The binder covers a stretch of β-sheet and the adjoining loops on a DUF5753 domain-containing protein from Streptosporangiaceae. This surface mixes charged side chains with exposed hydrophobic ones, and the 63-residue minibinder meets it with two helices.

Target sequence: MGDLHPHDQNAPIIAAVERWQRDRVGVLEAAGIVLTTEGPFEALGMDPVHILRLEKPPLEIDVAIFRGGILDVTQVNRDDLSLDQKGAQVSSADELAAALDRIADC

Starting binder: SSEERLDRLLRIAIINPEAREVWKALKTRLRQLKNNGDPVSEEEPLEIIDIGAEEIMYLIANQ

At the start, Leu10 and Ile14 on binder helix 1 rest against the target's Leu83 and Leu81, respectively. Helix 2 runs from the target's charged Arg53, Glu60 and Asp62, past Phe66, to a loop bearing Met46. All structures and binding effects here are computed rather than measured, and may be mistaken. Each mutant is built on the current lead, the best design up to that point.

Benchmarked against the starting design, L10I ranks lower for predicted binding and is dropped. The binder's Leu10 lies against target Leu83, and a β-branched isoleucine may fit this helical site less well. The mutant cannot be placed reliably on the target, so its contacts offer no explanation.

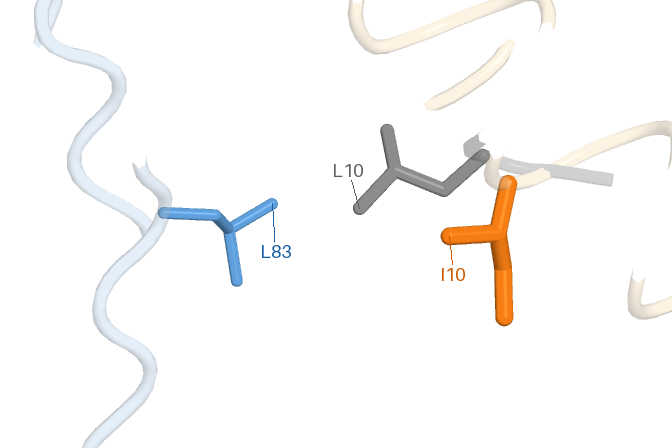
L10I laid onto the earlier pose beside target Leu83, with the old side chain gray, the new one orange and the target blue. In every panel, a dashed line is a polar contact in that particular model; the description keeps to bonds found in a majority of the models.

In the presence of R29F, predicted binding appears enhanced. Arg29, on binder helix 2, only grazes the target's Ala43 and Met46, whereas phenylalanine settles against Leu44 and Met46. An aromatic ring probably suits this hydrophobic loop better than a charged group does. The mutant becomes the current lead.

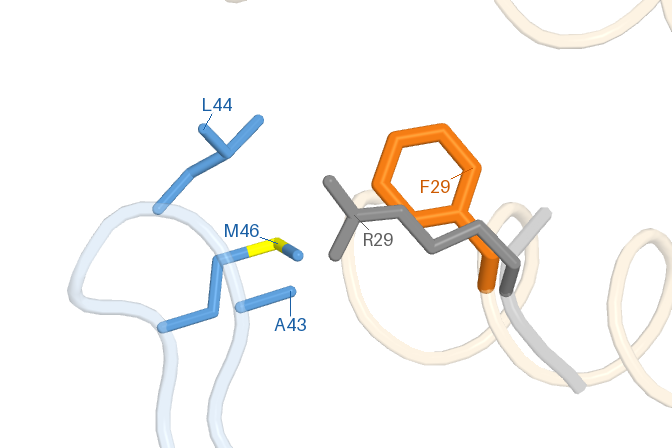
R29F beside target Ala43, Leu44 and Met46.

The L10R/K24R mutant looks, in the prediction, like a far worse binder than the current lead, and is discarded. In the lead, Leu10 contacts target Leu83, while Lys24 on helix 2 forms salt bridges with target Glu60 and Asp62. A charge at the leucine contact could be costly, but the mutant has no dependable pose and neither replacement is tested alone.

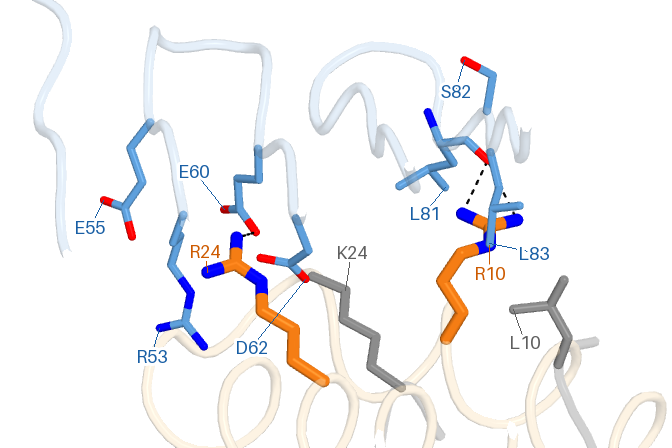
L10R/K24R with target residues including Arg53, Glu60, Asp62 and Leu83.

Under R20L/D38V, interaction with the target is expected to be favoured. On binder helix 2, Leu20 keeps the arginine's contact with target Val76, giving up a salt bridge to Glu60 but also removing a positive charge near Arg78. In a binder loop, Val38 reaches target Met46, where the aspartate has no steady partner. Reduced repulsion and added hydrophobic contact may both help, though their shares cannot be separated. Both replacements are carried forward.

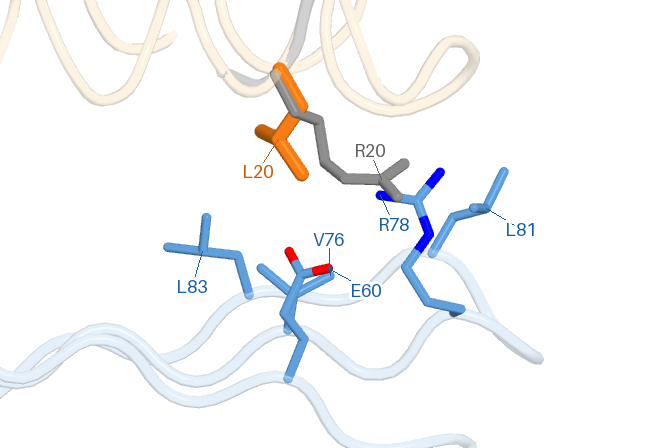
R20L with target Glu60, Val76 and Arg78.

All told, the Q32W mutant is predicted to bind more weakly, and the lead stands. Gln32, on binder helix 2, hydrogen-bonds to the target backbone at Phe41 and Asp47. Tryptophan touches more of the target and keeps the Asp47 bond, but the Phe41 bond disappears and the binder's Phe29 leaves target Met46. The extra surface apparently does not repay these losses.

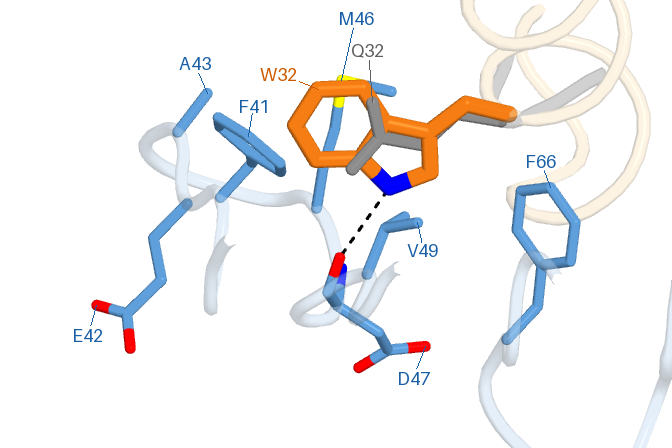
Q32W among target Phe41, Met46, Asp47, Val49 and Phe66.

Benchmarked against the current lead, I14Y ranks far lower for predicted binding and is set aside. The binder's Ile14 sits against target Leu81 and Ser82. Tyrosine retains Leu81 and a backbone hydrogen bond to target Arg78, but loses Ser82. The binder's Trp23 also parts from target Leu83, and its Lys27 from target Gln85, suggesting that the larger ring disturbs how both helices sit.

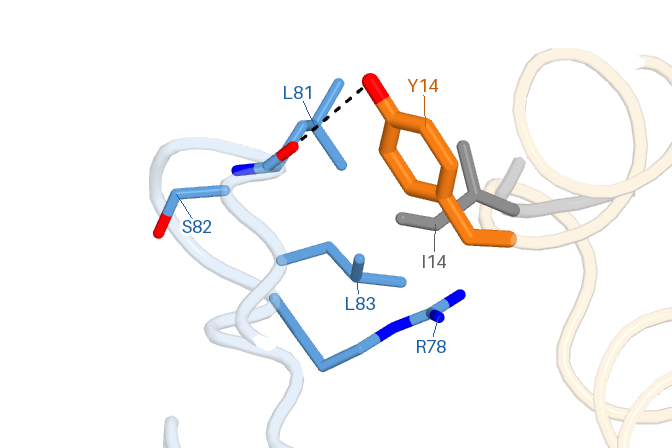
I14Y beside target Arg78, Leu81, Ser82 and Leu83.

With Q32E present, modelled binding appears diminished, so the binder keeps Gln32. Glutamate lies against target Met46, Val49 and Phe66 but makes neither of the glutamine's backbone hydrogen bonds. The two side chains are similar in shape, so the likely difference is that an amide can donate hydrogen bonds and a carboxylate cannot.

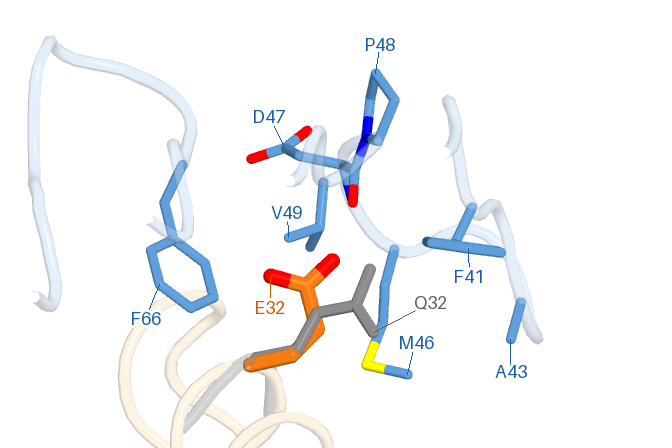
Q32E with target Phe41, Met46, Asp47, Val49 and Phe66.

As modelled, K24L/L33F looks like a far worse binder than the current lead, and neither helix 2 replacement is kept. Leu24 touches target Asp62 and Thr74 but cannot form the lysine's salt bridges to Glu60 and Asp62. Phe33 contacts target Met46, as the leucine does. Lost charge pairing is the more visible explanation, although the bulkier residue at 33 may contribute.

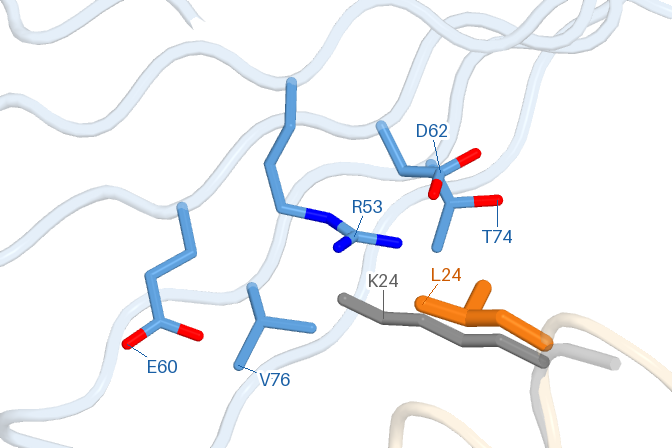
K24L with target Arg53, Glu60, Asp62 and Thr74.

Under F29D, interaction with the target is predicted to be disfavoured, and the lead is unchanged. The binder's phenylalanine rests on target Leu44 and Met46, while aspartate merely brushes Ala43 and Leu44. A short, charged side chain seems a poor cover for this nonpolar patch. Binder Gln32 and Asn36 also lose their respective bonds to the target backbone at Phe41 and Asp47.

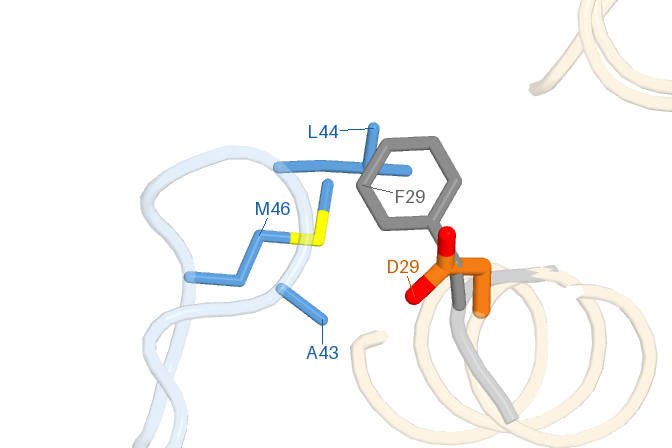
F29D beside target Ala43, Leu44 and Met46.

Overall, the F29R mutant is computed to bind more weakly, so Phe29 stays. Restoring the binder's original arginine removes the packing against target Leu44 and Met46 and leaves this position without a lasting contact. This supports the inference that the loop prefers a hydrophobic partner.

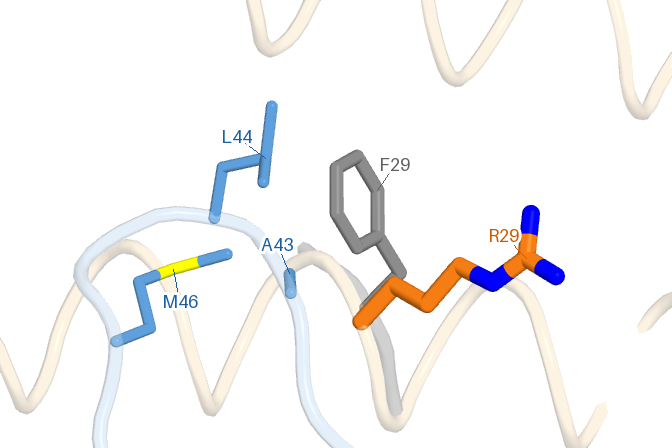
F29R beside target Ala43, Leu44 and Met46.

Set against the current lead, N35Y ranks higher for predicted binding. Asn35, late in binder helix 2, scarcely reaches target Phe66 and Ile70. Tyrosine lies against both and against target Asp72, to which it also hydrogen-bonds. A ring tipped with a hydroxyl plausibly suits a site where hydrophobic residues adjoin an acid. Tyr35 joins the lead.

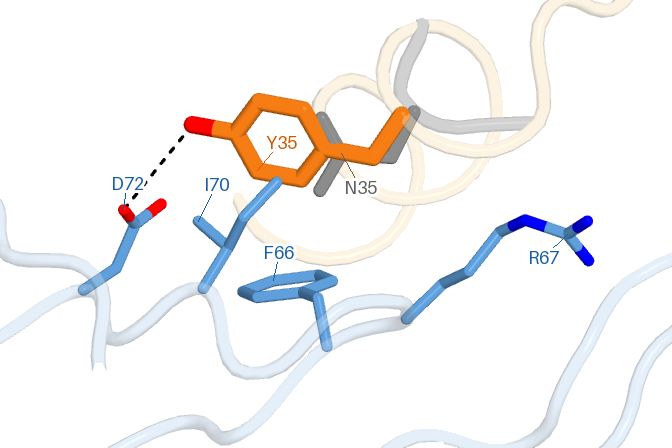
N35Y with target Phe66, Arg67, Ile70 and Asp72.

In the presence of N36S, computed binding appears diminished, and the replacement is dropped. Asn36, on binder helix 2, touches target Met46 and hydrogen-bonds to the backbone of Asp47. Serine keeps the contact but not the bond, perhaps because it is too short. The binder's Tyr35 also loses its bond to target Asp72, and its Val38 comes away from Met46.

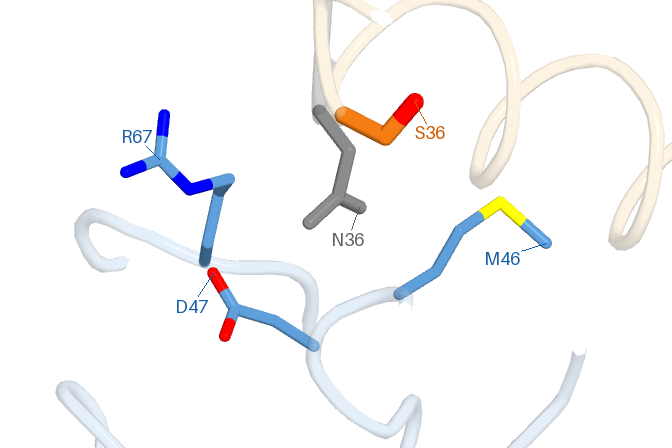
N36S with target Met46, Asp47 and Arg67.

The E21P mutant looks like a worse binder than the current lead in the prediction, and is not kept. Glu21, early in binder helix 2, forms a salt bridge with target Arg53 despite lying near the acidic Glu60 and Asp62. Proline makes no consistent contact. The missing bridge probably matters, and proline may also strain the helix.

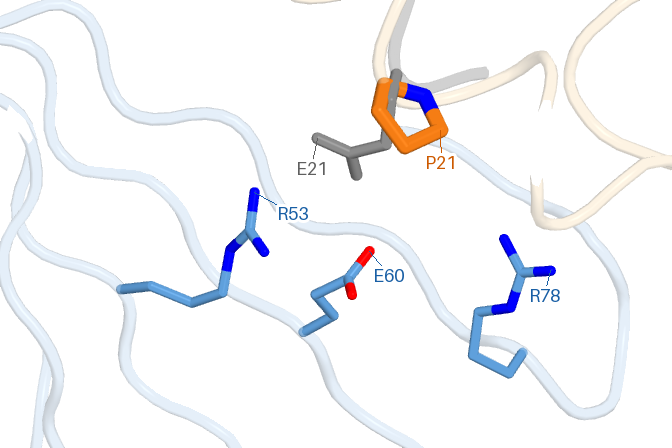
E21P with target Arg53, Glu60 and Arg78.

Under F29Y, interaction with the target is expected to be essentially unaffected. In this comparison either ring at binder position 29 rests on target Met46, and the added hydroxyl seems neither to help nor to hinder. The lead retains phenylalanine.

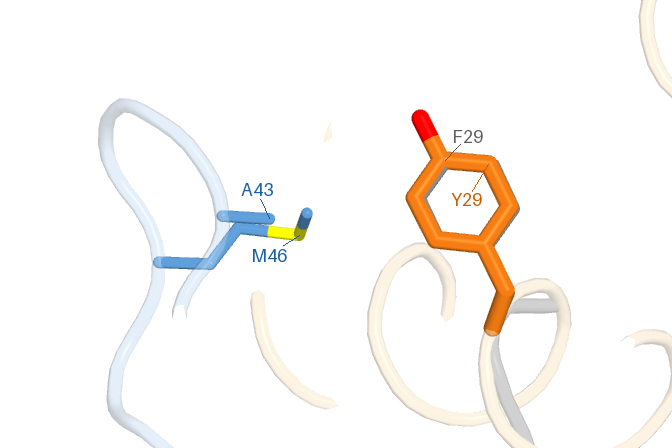
F29Y beside target Ala43 and Met46.

All told, the N36R mutant is predicted to bind far more weakly, so the binder keeps Asn36. Like serine, arginine still touches target Met46 but lacks the bond to the Asp47 backbone. Again, binder Tyr35 loses its bond to target Asp72 and binder Val38 loses Met46. Since shorter and longer side chains both fall behind, asparagine's particular geometry probably supports this whole end of the interface.

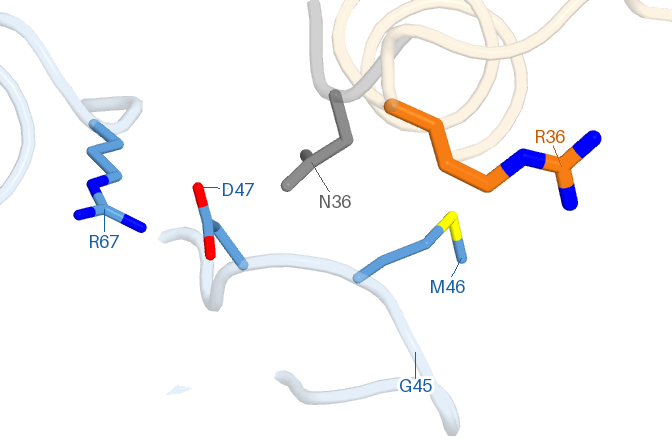
N36R with target Gly45, Met46, Asp47 and Arg67.

Benchmarked against the current lead, which now carries Tyr35, Q32W again ranks lower for predicted binding and is left out. Tryptophan spreads over the target loop and bonds to the Asp47 backbone, but forfeits the glutamine's bond to Phe41. The binder's Thr28 also loses target Val49. The Phe41 bond is missing with both tryptophan and glutamate, which suggests that it matters more than added contact.

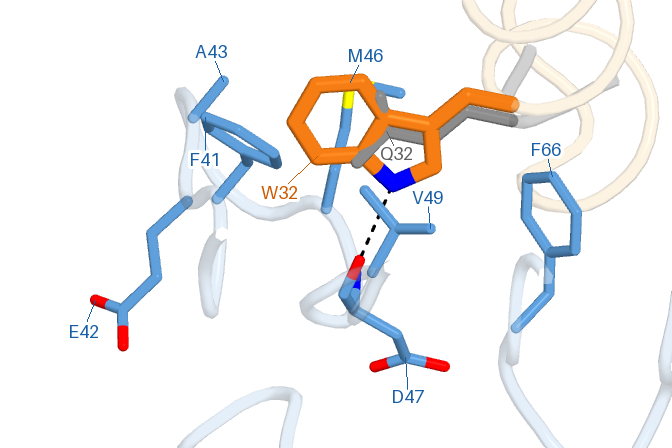
Q32W among target Phe41, Glu42, Ala43, Met46, Asp47, Val49 and Phe66.

With I14V present, predicted binding appears greatly diminished, and the lead stands. Valine keeps target Leu81 and shows a backbone hydrogen bond to Arg78, but no longer reaches Ser82. As with tyrosine here, the binder's Trp23 loses target Leu83. Bonds from binder Lys27 to target Thr74 and from binder Gln32 to target Phe41 also go. Isoleucine's size and shape may help seat residues well beyond its own patch.

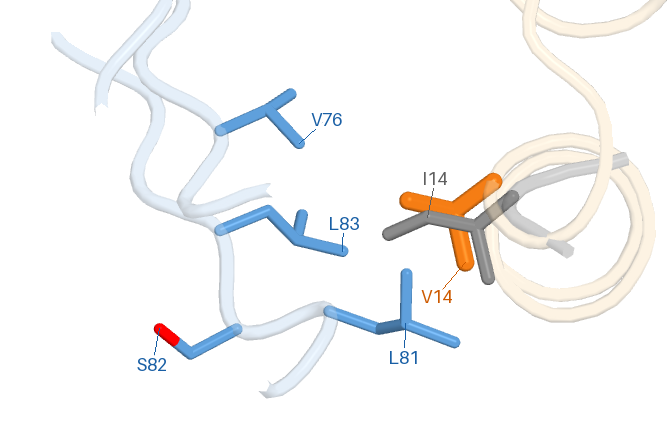
I14V with target Val76, Leu81, Ser82 and Leu83.

The best design overall is R20L/R29F/N35Y/D38V. It ranks far above the start for predicted binding, and its interface is modelled with confidence.

Final binder: SSEERLDRLLRIAIINPEALEVWKALKTFLRQLKYNGVPVSEEEPLEIIDIGAEEIMYLIANQ

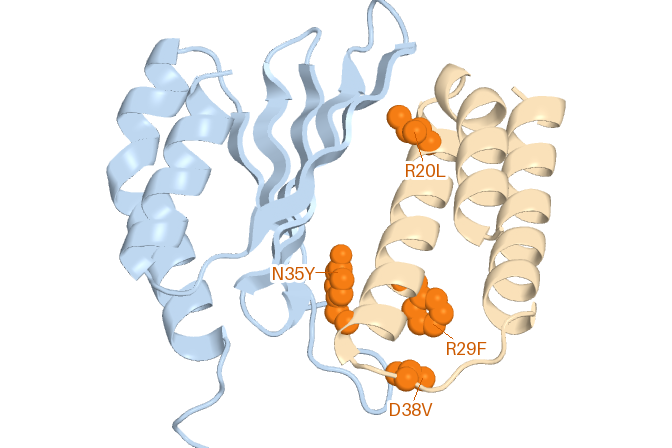
The final complex, with the target pale blue, the binder pale orange and the side chains that differ from the start as orange spheres.

The predictions favour a binder with hydrophobic contacts at both ends of the site, supported by well-placed polar groups. Against the target's Leu81, Ser82 and Leu83, they prefer binder Leu10 and especially Ile14, with Trp23 alongside. At the other end, they favour an aromatic ring, phenylalanine or tyrosine, at binder position 29 against target Met46, and tyrosine at 35 against target Phe66, Ile70 and Asp72. Binder Leu20 and Val38 are favoured as a pair.

Among the binder's polar residues, the predictions favour the amides Gln32 and Asn36 for bonding to the target's loop backbone, and Glu21 opposite target Arg53. Lys24 opposite target Glu60 and Asp62 probably belongs with them, though it is never changed alone. They argue against resizing Ile14, putting a charge at 29 or a proline at 21, and trading either amide's hydrogen bonds for a side chain that merely touches the target.